Side-chain swaps in a nanobody against a HicB-like antitoxin domain

The surface covered by the nanobody spanned a helical face, a neighbouring strand and a few loop residues of the target, a HicB-like antitoxin domain-containing protein from Alphaproteobacteria. All structures and binding outcomes described here were computed, not measured.

Target sequence: MRQYVGLIHKEAGSHFGVSFPDFPGVVTAGTTVDEARDLAEEALAFHVEGMIEDGKAVPLPTPLEQIELDPEHRGWPAFLVPLKIN

Starting nanobody: QVQLVETGGGLVQAGGSLRLSCVASGGSFRLHLVGWFRQAPGKERDFVAGIFVELNIGYYQDSVKGRFTISRDNAKNTVYLQMNSLKPEDTAVYYCKALIIPLANEPVKYSVWGRGTLVTVSS

Predicted structure:
């Protein structure tokens, strides 16, 4: 099962966002960090399912170490998001 | 099976506004996650905004944040995309996609696409 890095961002209004370096433009949200993590899994599957239906190549996961080398992505709390596609 | 119909597309000048609707119908169900996607001419279909419907938590691609607002009306099984400060680069066919939870004893989630509505933003 592939796992992709999610980066947690604090948003205005006491919300948390999750961005995916491997999927630019895919940003999810939650009202707590734990909720944002849980919803990120569903949002990732939803997005990737759409990519597969459109015949797009799904990128391989970029390792966390490589993501941390990019100044744009460094410094955000990171976690691994499993891709659950039936 | 649930069907999605998008409405509200049209021609608008740059700086204008449109509101798109995604109406879901066909049986007993809950809308779990609804997303708006768009496909500009000659390009791949890209994510715009999504909403976890029951939680009323919306999220957005960076390029539309602050200009677009996603919302819902659960009584009508409808999700809206309010598009303000439109730019020519927003020109696309807009599609909704929904993750559906059927109201059944052992519901299996599934997703479905709408057929799209054209938005044209002239300069």
């Amino acid at each position: 099962m592939r796992q992709y890095v999610g980066l947690i961002h604090k948003e205005a209004g006491s919300h948390f966002g999750v961005s995916f370096p491997d999927f630019p433009g895919v940003v999810t949200a939650g009202t707590t960090v734990d909720e944002a993590r849980d919803l990120a899994e569903e949002a990732l599957a939803f997005h990737v399912e759409g990519m597969i239906e459109d015949g797009k190549a799904v990128p391989l996961p970029t390792p966390l170490e490589q993501i941390e080398l990019d100044p744009e992505h460094r410094g955000w709390p990171a976690f691994l998001v499993p891709l659950k596609i039936n | 099976q649930v069907q999605l119909v998008e409405t509200g597309g049209g021609l608008v000048q740059a700086g204008g506004s449109l509101r798109l609707s995604c109406v879901a119908s066909g049986g007993s169900f809950r809308l779990h996650l609804v997303g708006w996607f768009r496909q500009a001419p000659g390009k791949e279909r890209d994510f715009v905004a999504g909403i976890f419907v029951e939680l009323n938590i919306g999220y957005y691609q960076d390029s539309v944040k602050g200009r677009f607002t996603i919302s819902r009306d659960n009584a009508k099984n409808t999700v809206y995309l309010q598009m303000n400060s439109l730019k020519p680069e927003d020109t696309a066919v807009y599609y909704c996609k929904a993750l559906i939870i059927p109201l059944a004893n052992e519901p299996v989630k599934y997703s479905v696409w709408g057929r799209g509505t054209l938005v044209t933003v002239s300069s």

Residues are numbered sequentially along each chain, not by an antibody scheme. Every swap was made in the binder, on the best design so far, called the template.

Trial 1 combined L33R, G35K, Y59T and L99N, and predicted affinity declined sharply. Binder L33 and L99 had rested against target F46, and binder Y59 against target V27, T28 and A43. The variant could not be placed reliably. Removing so much nonpolar contact probably hurt, but no single swap could be blamed.

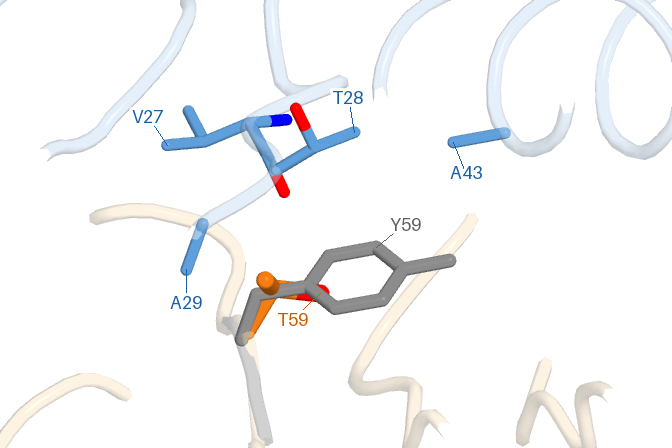
Y59T laid onto the earlier pose near target V27, T28, A29 and A43, with the old side chain gray, the new one orange and target residues blue. Throughout, dashed lines are the polar contacts of just the one model drawn; the text goes by what most predictions agree on, which may be fewer bonds.

Trial 2 made S111I alone, and its modelled interface was far worse than the template's. Serine had hydrogen-bonded to target E49, whereas isoleucine gave no dependable binding position. The site may need a small polar side chain.

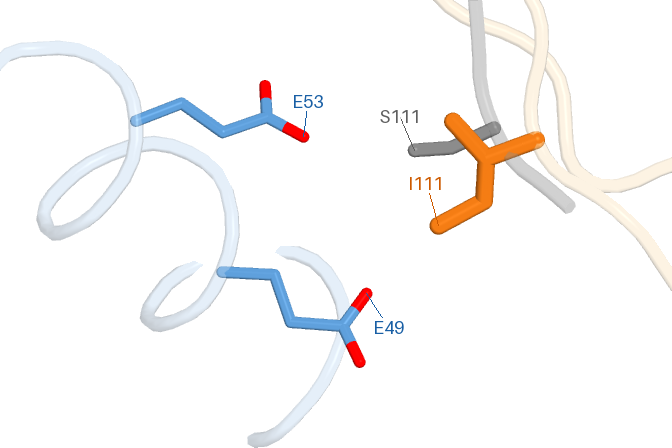
S111I beside target E49 and E53.

In trial 3, L55K was predicted to make the binder superior to the template. Lysine kept this CDR2 position's contact with target L39 and added a salt bridge to target E35. Its hydrocarbon stem apparently did leucine's job while its charged tip reached the acid. This became the template.

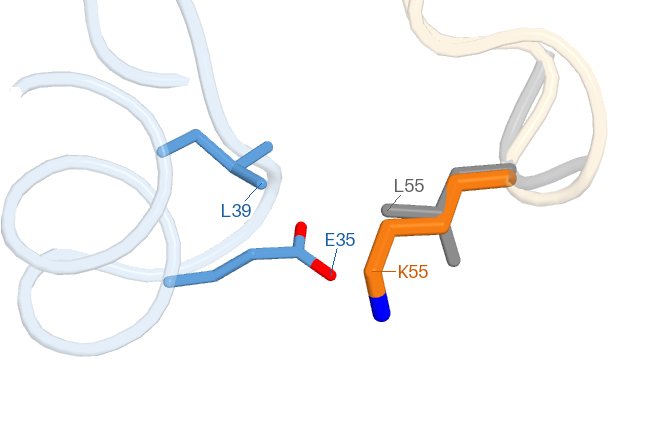
L55K beside target E35 and L39.

With H32Y, Y59W, L99I and S111D in trial 4, the nanobody was expected to bind much less strongly. No reliable complex emerged. Binder H32 and S111 had hydrogen-bonded to target E42 and E49, and an aspartate facing E49 could have added repulsion.

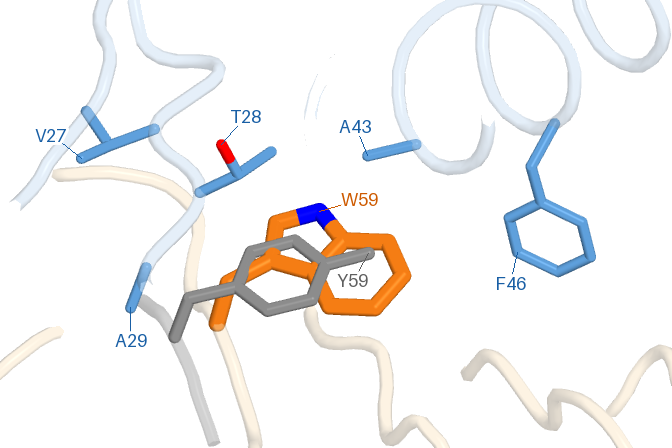
Y59W near target V27, T28, A29, A43 and F46.

For Y59M with S111T in trial 5, computed affinity fell steeply. Methionine still lay against target V27 and T28, but threonine only grazed target E49 and E53. E49 lost both the serine's hydrogen bond and its salt bridge with binder K97, a plausible source of the decline.

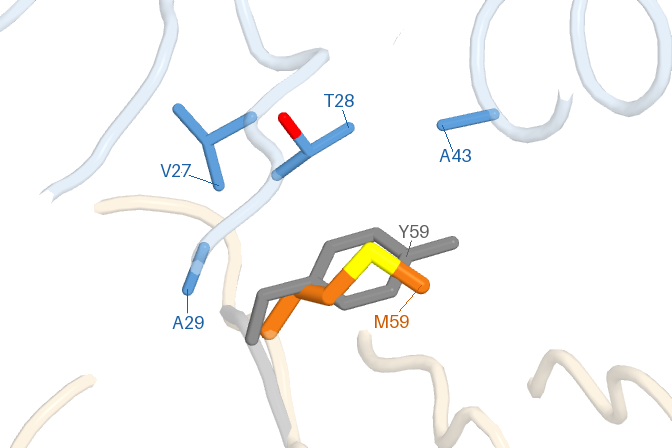
Y59M near target V27, T28, A29 and A43.

Trial 6 tried G35A, giving a modelled interface about equal to the template's. Alanine met target F46, which glycine had hardly reached, while binder F52 lost contact with target E42. The two effects may have cancelled, and the swap was not kept.

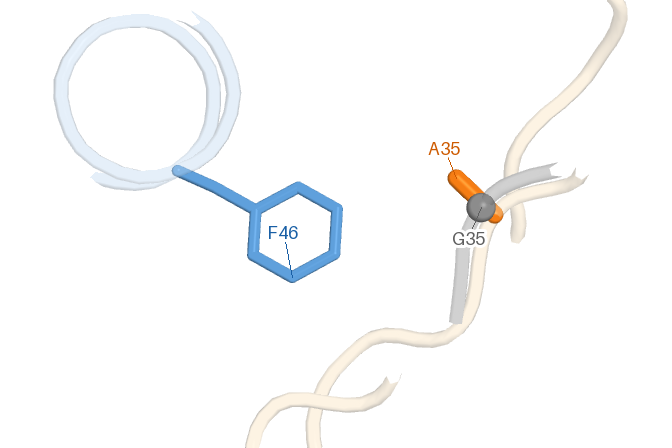
G35A beside target F46.

In trial 7, H32Y, L33Y, K55R and Y59T made the binder far inferior in prediction. The new residues all kept their predecessors' target partners, but position 32 lost its hydrogen bond to target E42. The contacts did little to explain so large a drop.

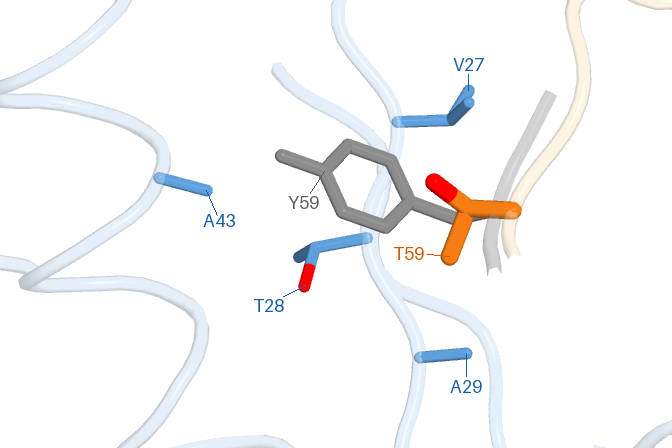
Y59T near target V27, T28, A29 and A43.

With F52I and Y59W in trial 8, binding was expected to be much weaker. Isoleucine touched target A29 and L39 but not E42, while tryptophan left target T28 for V26 and hydrogen-bonded to the V27 backbone. Binder K55 came off target L39, and binder K97 and S111 lost their bonds to target E49, suggesting that CDR2 changes had disturbed the fit as far away as CDR3.

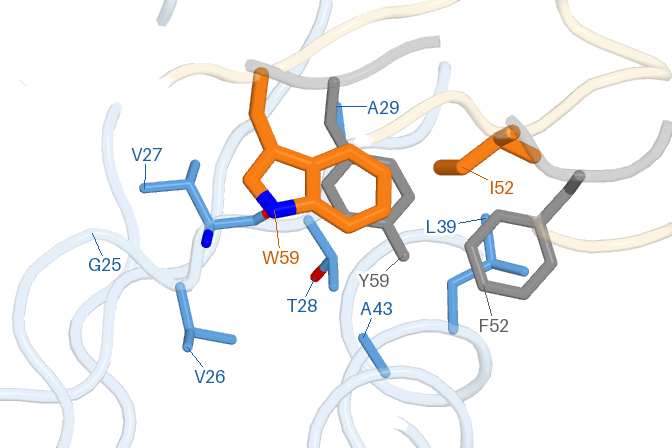
Y59W and F52I near target V26, V27, T28, A29 and L39.

Trial 9 introduced L33T, F52Y, K55S and A98T, and predicted affinity dropped heavily. The binder found no convincing placement. Threonine offered less nonpolar surface for target F46, and serine could not replace the salt bridge to target E35, though neither cause was isolated.

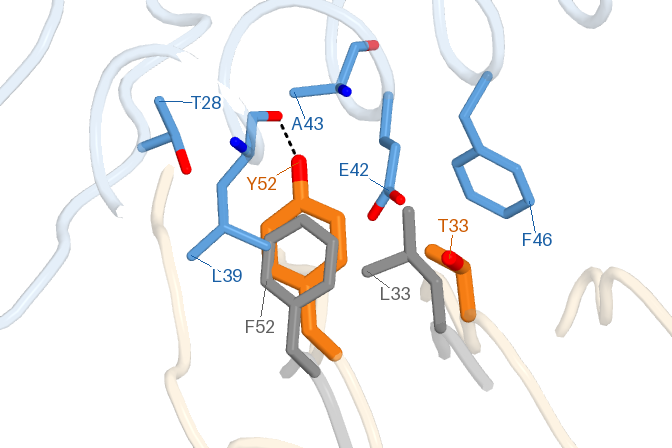
F52Y and L33T near target L39, E42, A43 and F46.

Trial 10 paired F52Y with I57R, and the computed interface fell far below the template's. Tyrosine hydrogen-bonded to the backbone of target L39 but lost contact with E42. Arginine stayed on target A29 and added a salt bridge to E35. The new bonds may not have repaid the cost of drawing polar groups out of water.

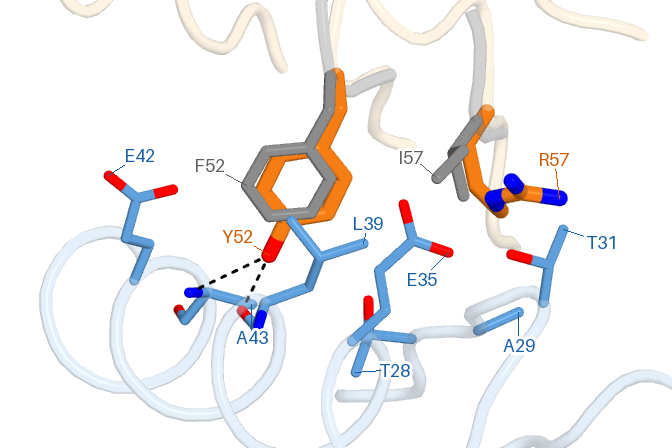
I57R and F52Y near target A29, E35, L39 and E42.

In trial 11, H32Y and F52D were predicted to leave the binder greatly inferior. No trustworthy arrangement was found. Both original residues had touched target E42, and binder F52 also covered target L39, so aspartate presumably put a negative charge beside an acid while giving up nonpolar contact.

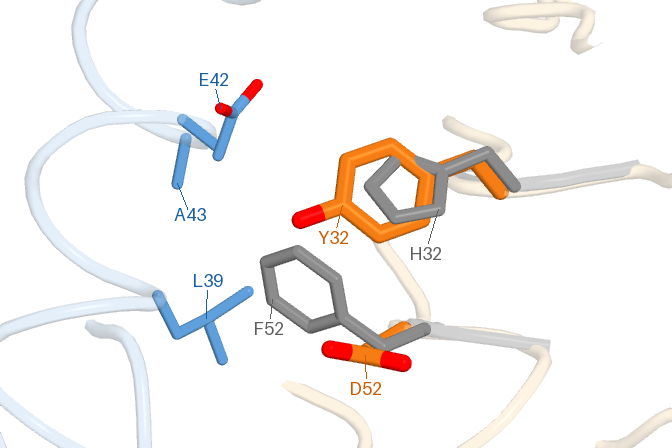
F52D and H32Y near target L39, E42 and A43.

Given H32A, F52H, G58W and Y59H in trial 12, the nanobody was expected to bind far more weakly. Alanine lost the hydrogen bond to target E42, binder H52 kept only target L39, and tryptophan merely brushed target H15 and A29. Binder H59 bonded to the backbone of target V27, and binder L33 and L99 reached target E42, apparently without making up the loss.

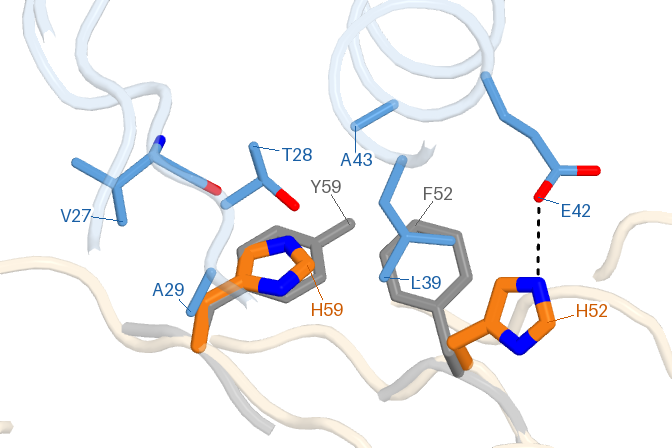
Y59H and F52H near target V27, T28, L39 and E42.

For F52V with Y59N in trial 13, modelled affinity declined. The smaller side chains kept target L39 and V27 but gave up E42 and T28. Binder L33 and F47 gained contacts, while binder K55 left target L39 and binder K97 lost its salt bridge to target E53. The two rings may have helped seat the whole interface.

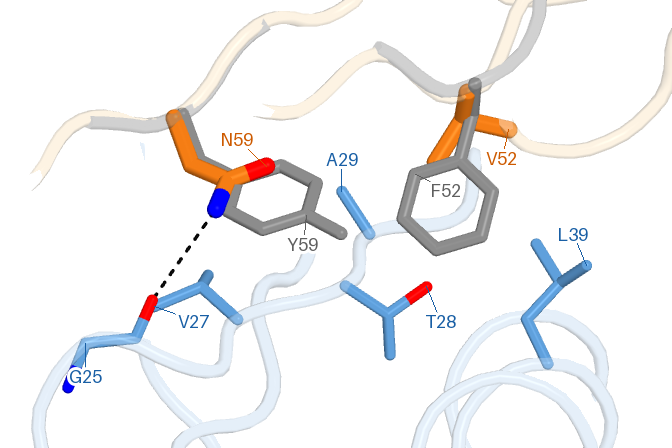
Y59N and F52V near target V27, T28 and L39, with the old binder laid onto the new pose.

Trial 14 made G35N and Y59E, and the predicted interface was much poorer than the template's. Asparagine reached target F46, but binder F37 lost that ring and binder F52 lost target E42. Glutamate held target V27 without T28, and its charge probably suited that valine poorly.

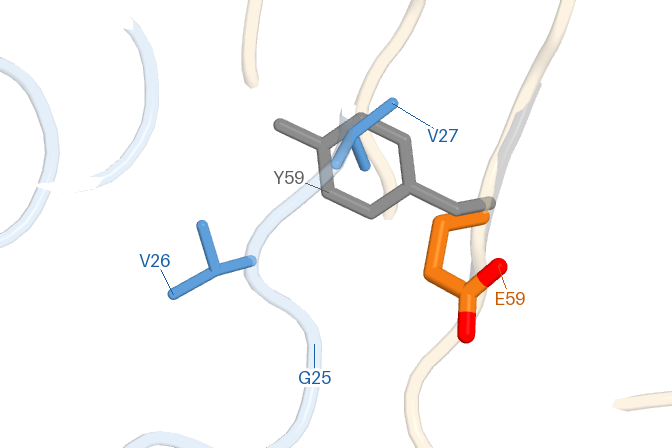
Y59E near target G25, V26 and V27, with the old binder laid onto the new pose.

In trial 15, I57L and V108R made the binder superior in prediction. Leucine lay across target A29 and G30, where isoleucine had met only A29. The CDR3 arginine made no consistent contact. A closer fit to the strand or longer-range attraction to the acidic surface could have been responsible. Both swaps entered the template.

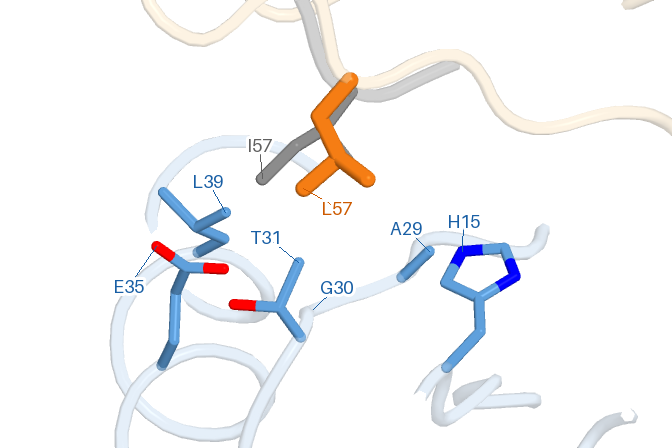
I57L near target A29, G30, T31 and L39.

With K97Y and S111H in trial 16, the nanobody was expected to bind less strongly. Tyrosine lay against target F46 and G50 and bonded to the G50 backbone, while histidine touched target F46 and E49. These contacts seemed a poor exchange for lysine's salt bridges to target E49 and E53 and serine's hydrogen bond. Binder H32, F37 and L57 also lost some packing.

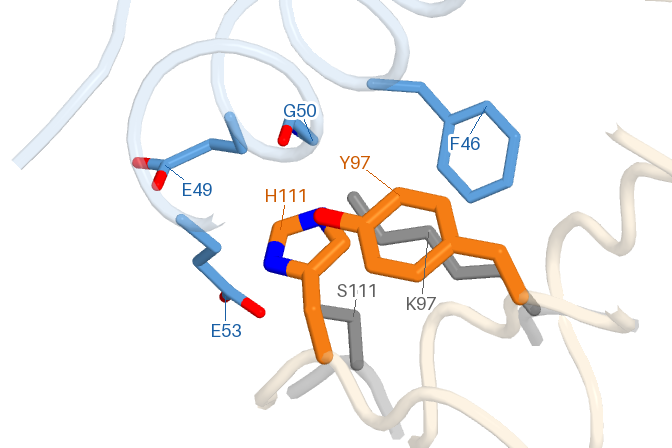
K97Y and S111H near target F46, E49, G50 and E53.

Trial 17 combined H32R, G35S, A104N and K109R, and computed affinity improved. Both arginines formed salt bridges with target E42, to which histidine had hydrogen-bonded and which lysine had scarcely reached. Serine only skimmed target F46, and asparagine had no lasting contact. Binder Y59 gained target A29, while binder F37 lost target F46. Charge pairing at E42 was the likeliest explanation, though it was not tested separately. All four swaps were carried forward.

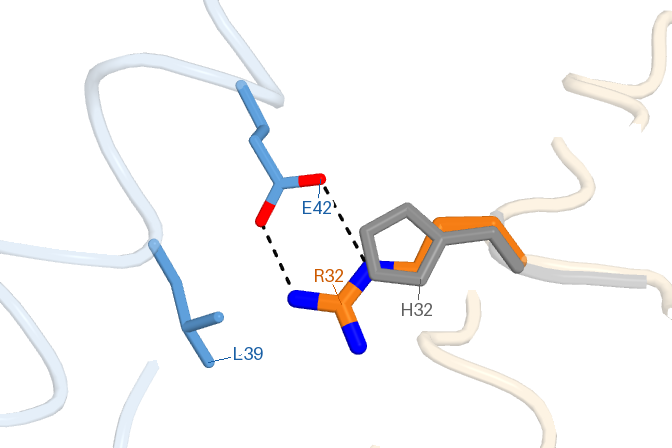
H32R beside target L39 and E42.

Trial 18 tried L33W, L57I, R108V and S111K, and the modelled interface was far worse than the template's. No credible complex was obtained. Besides undoing trial 15, the swaps put a bulky ring where leucine had met target F46 and removed the serine bonded to target E49. Any of these could have contributed.

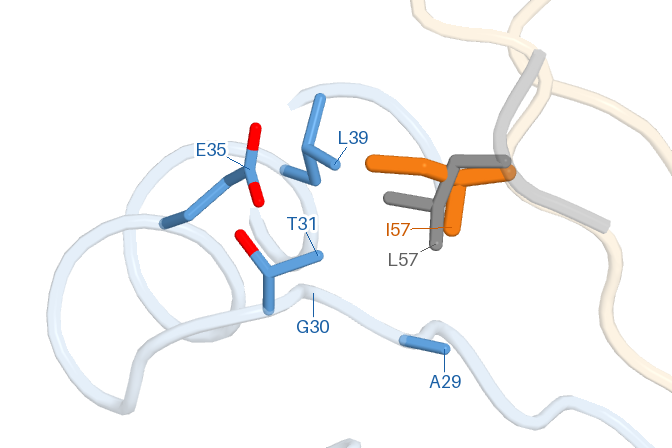
L57I near target A29, G30, T31 and L39.

The best design was that of trial 17, predicted to bind far better than the start. It carried H32R, G35S, L55K, I57L, A104N, V108R and K109R.

Final nanobody: QVQLVETGGGLVQAGGSLRLSCVASGGSFRLRLVSWFRQAPGKERDFVAGIFVEKNLGYYQDSVKGRFTISRDNAKNTVYLQMNSLKPEDTAVYYCKALIIPLNNEPRRYSVWGRGTLVTVSS

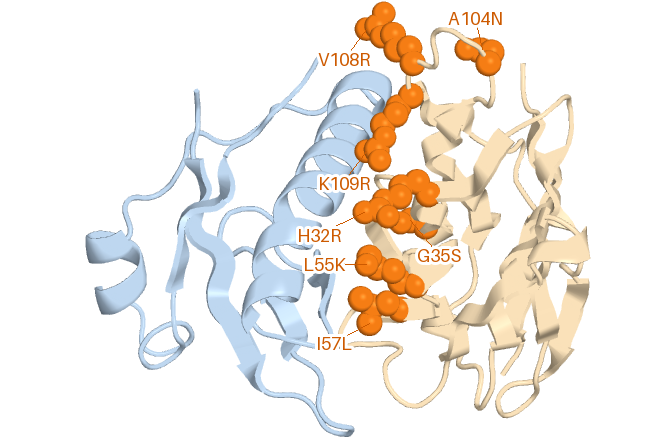
The whole final complex, with the target pale blue, the binder pale orange and side chains that differ from the start as orange spheres.

Overall, the predictions favored nonpolar contact bordered by well-placed positive charges. Binder K55 paired with target E35, R32 and R109 with target E42, and K97 with target E49 and E53, supported by the small, hydrogen-bonding S111. Of the gains, only L55K was isolated. Binder leucines 33 and 99 covered target F46, F52 covered target L39 and E42, and L57 and Y59 lay along the target strand from V27 to G30. In the binder framework, R45, K65 and W113 engaged target D54, E11 and E53 respectively, but were never varied.

The predictions disfavored larger side chains at binder position 111 and every variant that replaced L33, F52, Y59, K97 or L99, although those five were changed only alongside other swaps. Positive charge was not enough in itself, since variants with R33, R57 or K111 fared badly. The favored designs added salt bridges while keeping the leucines and aromatic rings in place and the bonds to target E49 intact.